Interviewer: The target is a DUF3297 family protein from Roseateles, with this sequence: MSDTAAKPELPDHLSVDPRSPHYNAAVVEFDIGIRFNDKERFDVEEYCLSEGWIKVPVGRKVDRQGRPLTIKLKGKVEAFYK

The starting nanobody, numbered sequentially along its chain, is: QVQLQESGGGLVQAGGSLRLSCAASGSTGRFQRMGWYRQAPGKQREFVAISLGDDNDYAGSVKGRFTISRDNAKNTVYLQMNSLEPEDTAVYYCNVMRTLKEYWGQGTQVTVSA

Computed backbone of the complex, before any changes:
Amino acid sequence: MSDTAAKPELPDHLSVDPRSPHYNAAVVEFDIGIRFNDKERFDVEEYCLSEGWIKVPVGRKVDRQGRPLTIKLKGKVEAFYK
Amino acid sequence: QVQLQESGGGLVQAGGSLRLSCAASGSTGRFQRMGWYRQAPGKQREFVAISLGDDNDYAGSVKGRFTISRDNAKNTVYLQMNSLEPEDTAVYYCNVMRTLKEYWGQGTQVTVSA
Repeated sequence: MSDTAAKPELPDHLSVDPRSPHYNAAVVEFDIGIRFNDKERFDVEEYCLSEGWIKVPVGRKVDRQGRPLTIKLKGKVEAFYK
Repeated sequence: QVQLQESGGGLVQAGGSLRLSCAASGSTGRFQRMGWYRQAPGKQREFVAISLGDDNDYAGSVKGRFTISRDNAKNTVYLQMNSLEPEDTAVYYCNVMRTLKEYWGQGTQVTVSA
């Protein structure tokens, strides 16, 4: 089966949580990289490019759904396909 | 594509132990978090245990009885289940995550008889 569709443009706002309005199944089938203040991070749960932030886990606890508590870090955010 | 394979499930008597394994293939990178969930018949899938960086966390119902660990060289996560109770009967699912992407296994059955 031939599929020549290009990768979708990375959205301004993306979350790993399927229950979030910012989840995007088409985008997450590809491997994504995030640089924050010019350093790649691998722990990003959510980002927003226009507002300039990422959400990353804080501490070691999760909620009853297994989702980590996160903190918003403001800074330069770059998203890219790997 | 990343593929997850759970193993180690089975039938065991109450008070017994099982060790689940979940090996990730198709990826050369480490996962930021790796964990276990379970779903009993007629219930919603529930969180069991997670390895998050160098830290672990557990659902209250399994704390002290279950231990999560991982081998980053093999991209494999384990769940040691001790002092099993009939209420632990469920399909256990592996879940891993890296940079905005989660992966789920197909599940392995654990049945604990009285």

Designer: All structures and effects on binding here come from computer modelling, not from measurement.

Interviewer: What does Y to H at position 103, in the binder's CDR3, do?

Designer: It is predicted to boost binding, so this mutant becomes the parent, the design that further changes build on. Y103 only grazes the target's D31, and histidine makes no lasting contact. The binder's Y37 and F47 also lose touch with the target's Q65, so the contacts don't explain the gain.

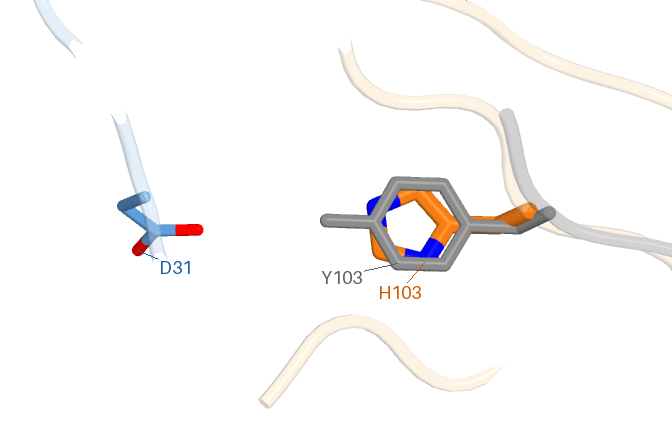
Y to H at position 103 near the target's D31, with the old side chain gray, the new one orange and target residues blue. Here and below, any dashes link polar atoms that lie close in one sampled model; the discussion ignores those that don't recur across predictions.

Interviewer: What about L to Q at position 52 with D to Y at position 57, both in CDR2?

Designer: That mutant scores far below the parent. Q52 still rests on the target's P57, though with a more polar side chain. Y57 trades the aspartate's backbone hydrogen bond and packing at the target's V62 for contacts with G59 and R60. Either change could be responsible.

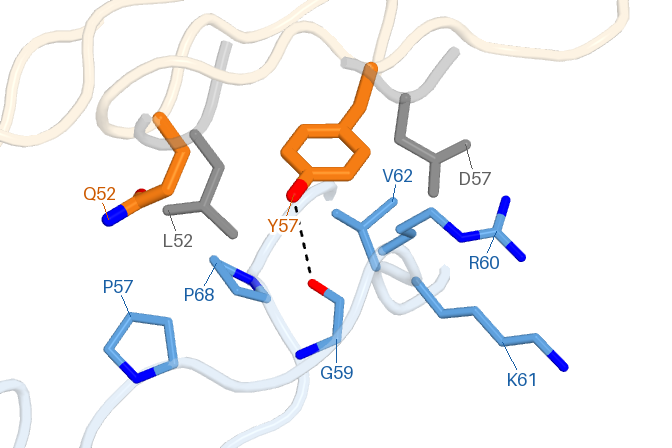
L to Q at position 52 and D to Y at position 57, with the target's P57, G59, R60 and V62.

Interviewer: And T to F at position 99, in CDR3?

Designer: The modelled interaction gets much weaker, and the binder can no longer be placed reliably. T99 lies against the target's G33 and pairs its backbone with that of F42. Such a close approach probably leaves no room for a phenyl ring.

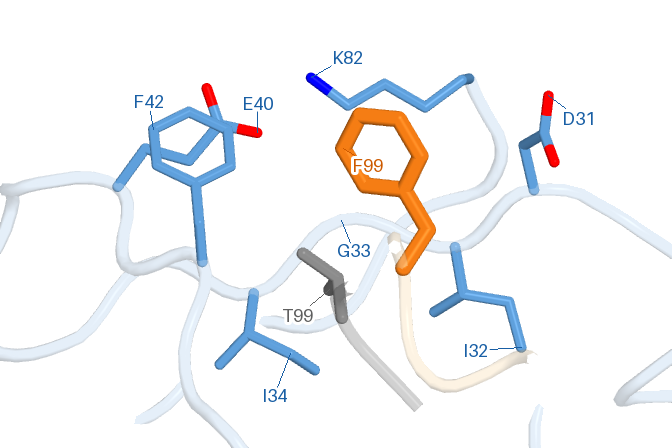
T to F at position 99, with the target's I32, G33, I34 and F42.

Interviewer: How does D to S at position 55, in CDR2, fare?

Designer: It scores about level with the parent, which stays. Both side chains lean on the target's R60, suggesting that a negative charge is dispensable here.

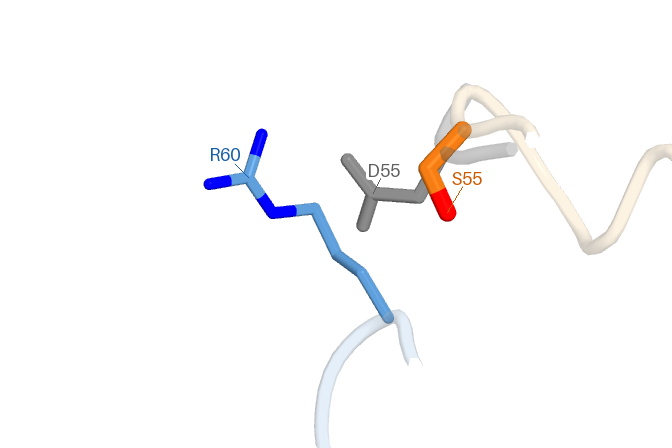
D to S at position 55, with the target's R60.

Interviewer: Suppose we take T to S at position 99?

Designer: It is predicted to bind worse. Serine keeps the backbone hydrogen bond to the target's F42 but loses the contact with G33, and the binder's M97 leaves the target's E45. Threonine's extra methyl group seems to fill a small space that serine leaves empty.

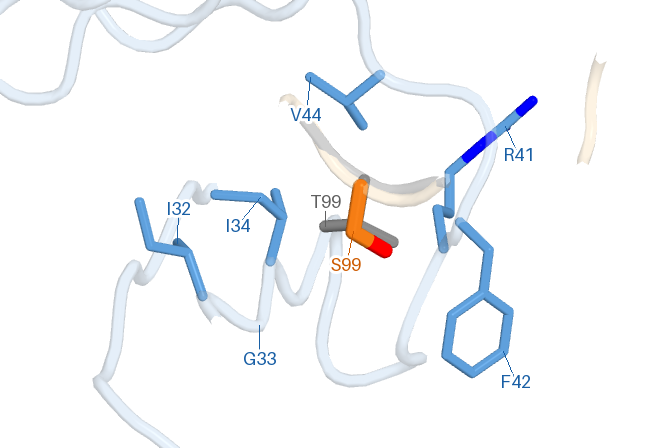
T to S at position 99, with the target's G33, I34 and F42.

Interviewer: What happens with K to Y at position 101, in CDR3?

Designer: This is predicted to diminish binding sharply. K101 hydrogen-bonds to the backbone of the target's E29 and forms a salt bridge with D31, whereas tyrosine merely brushes V16 and V28. A flexible, positive side chain appears to suit this acidic patch. The binder's R98 picks up the bridge to D31 but gives up its contact with the target's F42.

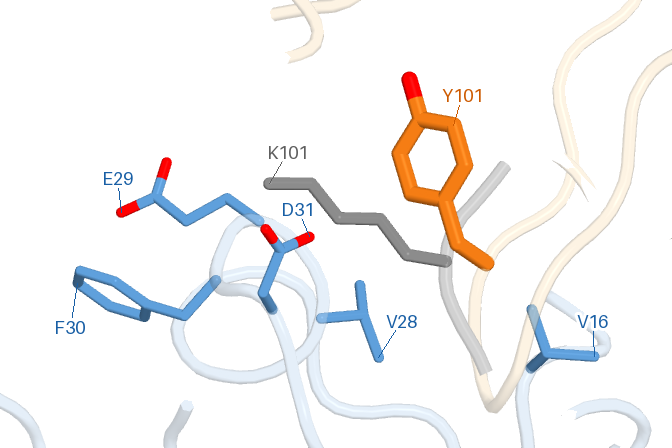
K to Y at position 101, with the target's V16, V28, E29 and D31.

Interviewer: And next door, L to D at position 100?

Designer: The mutant scores far below the parent, with no dependable placement on the target. L100 sits in a largely hydrophobic pocket that includes the target's L14, V16, I34, V44 and Y47, and makes a backbone hydrogen bond with V44. Burying a carboxylate there would mean stripping away its water with little in return.

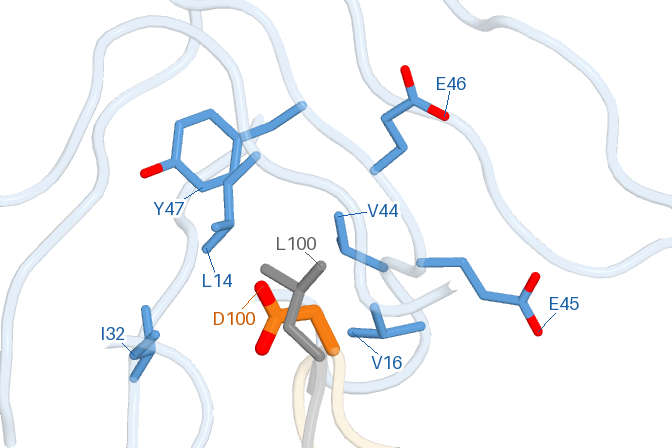
L to D at position 100, with the target's L14, V16, V44 and Y47.

Interviewer: What comes of D to Y at position 55 together with D to N at position 57?

Designer: The modelled interaction gets stronger, and this is the new parent. Y55 covers the target's G59 as well as R60. N57 stays against V62, with the hydrogen bond now going to the backbone of R60. The binder's Y37 and F47 regain the target's Q65, while its I50 loses V62. The ring's broader surface may help, but neither change appears alone, so the credit belongs to the pair.

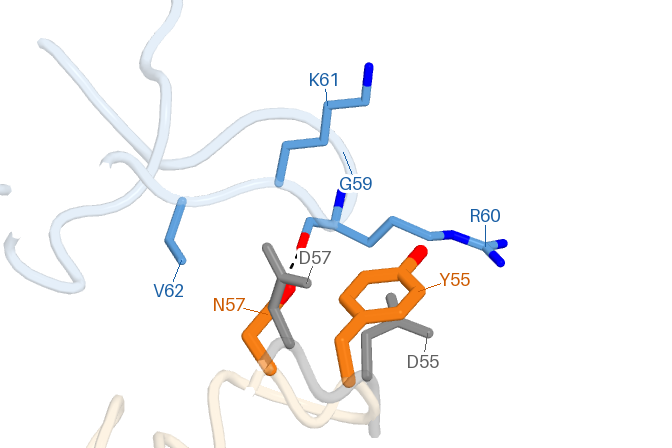
D to Y at position 55 and D to N at position 57, with the target's G59, R60 and V62.

Interviewer: How about R to Y at position 98, in CDR3?

Designer: Predicted binding is much worse. R98 lies against the target's F42, and tyrosine instead hydrogen-bonds to K82. The binder's T99 also loses its contact with G33 and its backbone pairing with F42. Arginine can stack on an aromatic ring, and doing so here may hold the loop in position.

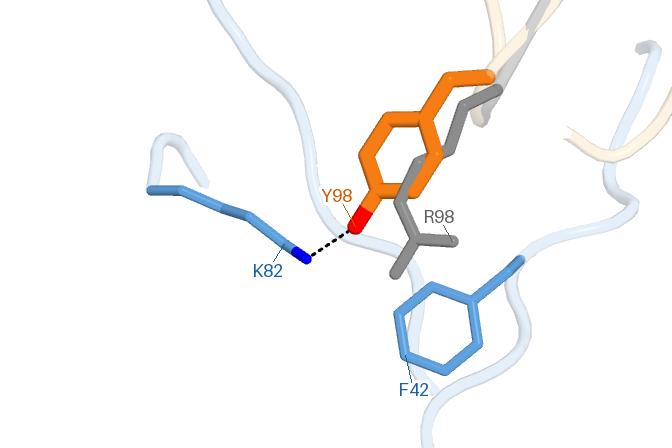
R to Y at position 98, with the target's F42 and K82.

Interviewer: What if Q to R at position 32, in CDR1, comes with Y to S at position 55?

Designer: Together they are predicted to diminish binding greatly. Q32 touches the target's F42 and D43, while arginine keeps only D43. S55 hydrogen-bonds to the backbone of the target's R60 but no longer covers G59. The binder's R98 loses F42, and its L52 loses P57 and P68. Serine was tolerated in an earlier parent, which hints that the arginine is the problem without proving it.

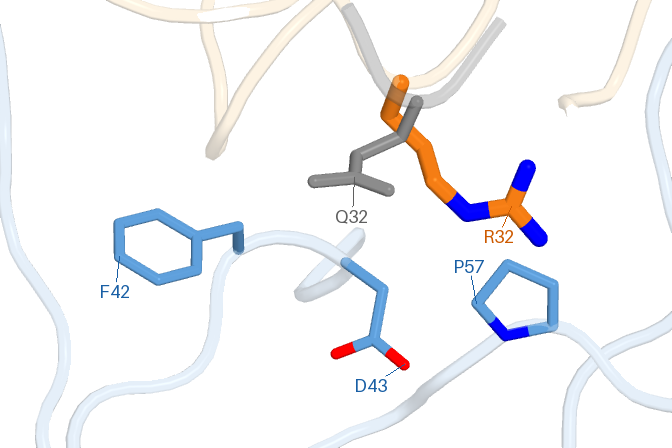
Q to R at position 32, with the target's F42, D43 and P57.

Interviewer: And R to M at position 98?

Designer: It scores far below the parent. Methionine finds no stable partner on the target, and the binder's T99 again loses G33 and the backbone pairing with F42. A long, flexible chain is apparently no substitute for arginine's flat, charged end.

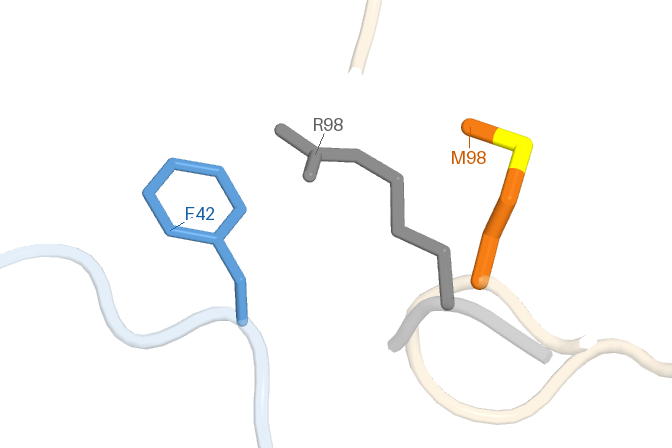
R to M at position 98, with the target's F42.

Interviewer: What does Q to Y at position 32 do?

Designer: The modelled interaction weakens greatly. Tyrosine leaves the target's F42, keeps D43, reaches P57 and hydrogen-bonds to E45. Meanwhile the binder's R33 loses its salt bridge to E45, R98 shifts from F42 to D31, and T99 comes off G33. The ring seems to make its contacts at its neighbors' expense.

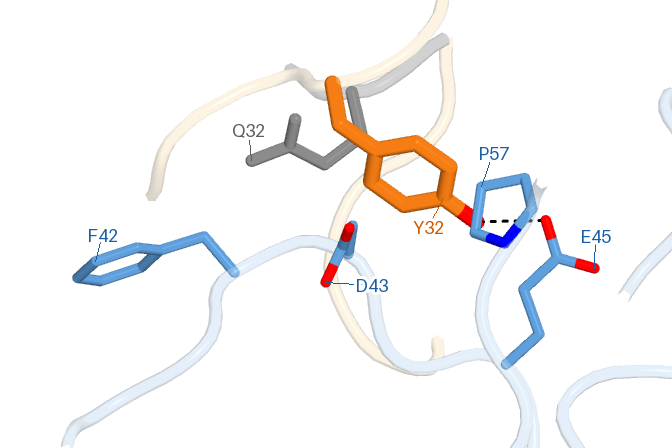
Q to Y at position 32, with the target's F42, D43, E45 and P57.

Interviewer: And Q to K at position 32?

Designer: This mutant is predicted to bind far worse. Lysine swaps the target's F42 and D43 for a salt bridge with E45 and a hydrogen bond to the backbone of V44. Those look attractive, but the binder's R98 again loses F42, T99 loses G33 and L52 loses P57. A long side chain here may push the surrounding loops out of place.

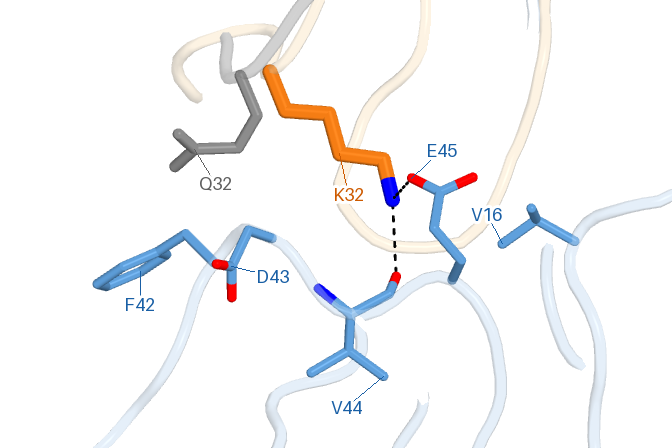
Q to K at position 32, with the target's F42, D43, V44 and E45.

Interviewer: How does R to Y at position 33, in CDR1, fare alongside R to Q at position 98?

Designer: The pair scores far below the parent. Y33 touches the target's P57 but lacks arginine's salt bridge to E45 and contact with P68. Removing a positive charge near the target's R67 evidently does not compensate. Q98 hardly reaches F42, and the binder's L100 loses some pocket contacts. Since other replacements of R98 do poorly alone, the cost at position 33 is uncertain.

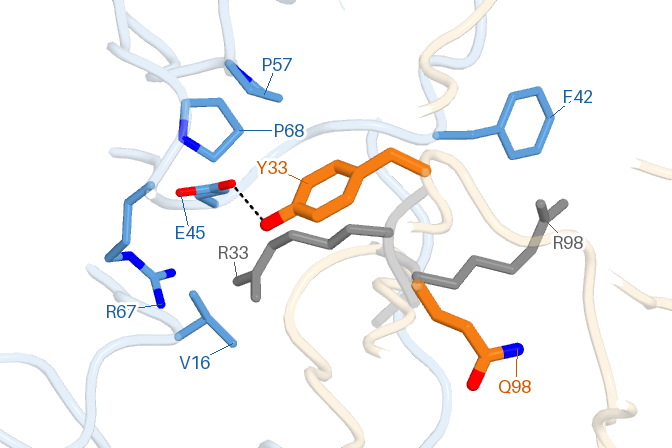
R to Y at position 33 and R to Q at position 98, with the target's F42, E45, P57, R67 and P68.

Interviewer: What about Q to A at position 32?

Designer: It is predicted to bind better and becomes the parent. Alanine keeps the target's D43 and gives up F42. The binder's T99 loses a hydrogen bond to F42, although their backbone pairing holds. No new contact explains the gain, but a small residue may let R98 and T99 settle more easily, which would fit their displacement when tyrosine or lysine sits here.

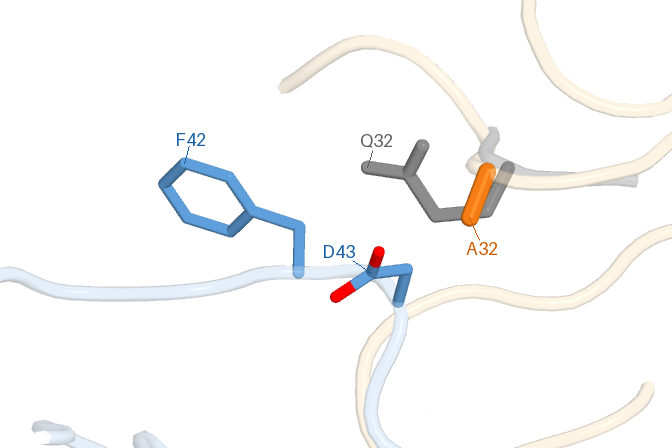
Q to A at position 32, with the target's F42 and D43.

Interviewer: And L to W at position 100?

Designer: The modelled interaction is much weaker. Tryptophan touches more of the target, including V28, I32 and E46, but the backbone hydrogen bond to V44 disappears. The binder's A32, M97 and R98 also lose the target's D43, E45 and F42, respectively. The ring is probably too large to let the loop sit properly.

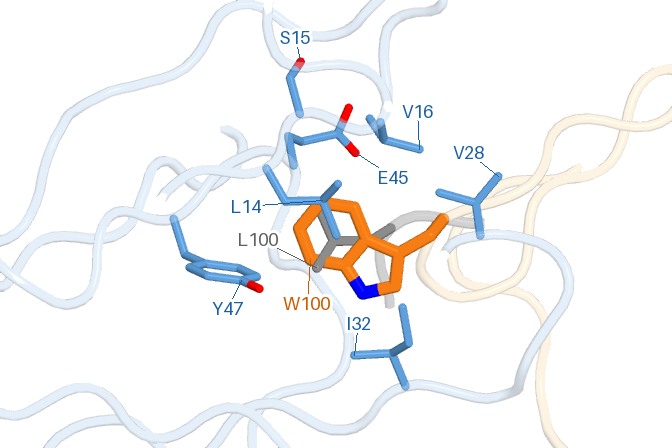
L to W at position 100, with the target's L14, V16, V28, I32 and Y47.

Interviewer: Which design comes out best overall?

Designer: The one combining Y to H at position 103, D to Y at position 55, D to N at position 57 and Q to A at position 32. It scores far above the start, with a confidently predicted interface. Its sequence is: QVQLQESGGGLVQAGGSLRLSCAASGSTGRFARMGWYRQAPGKQREFVAISLGDYNNYAGSVKGRFTISRDNAKNTVYLQMNSLEPEDTAVYYCNVMRTLKEHWGQGTQVTVSA

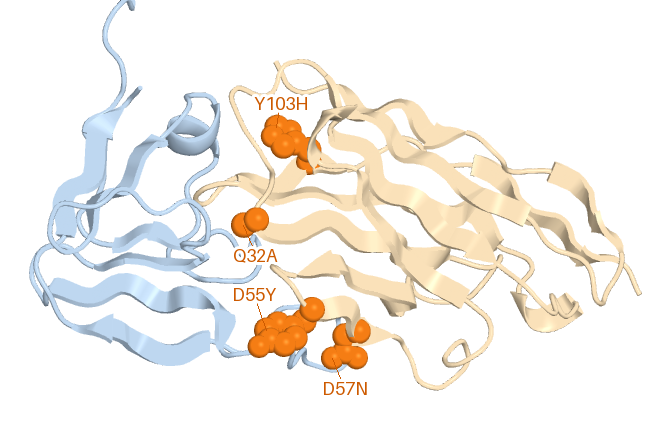
The final complex, with the target pale blue, the binder pale orange and the side chains that differ from the start as orange spheres.

Interviewer: So what does this target want from a binder?

Designer: The predictions favor keeping the core of CDR3 intact. That means R98 against the target's F42, a compact T99 beside G33, a medium-sized hydrophobic L100 in the pocket around L14, I34 and Y47, and a positive K101 by E29 and D31. The backbone hydrogen bonds to the target's F42 and V44 seem worth protecting.

Around that core, they favor a small residue at binder position 32, histidine over tyrosine at 103, and Y55 with N57 along the target's loop from G59 to V62. The best design also keeps salt bridges from its R33 and E102 to the target's E45 and R67, and rests F47 and L52 on the target, though none of these is changed alone.

They disfavor long or bulky side chains at 32, aromatic rings at 98 through 101, and a negative charge at 100. New contacts offer little predicted benefit when they displace the CDR3 core.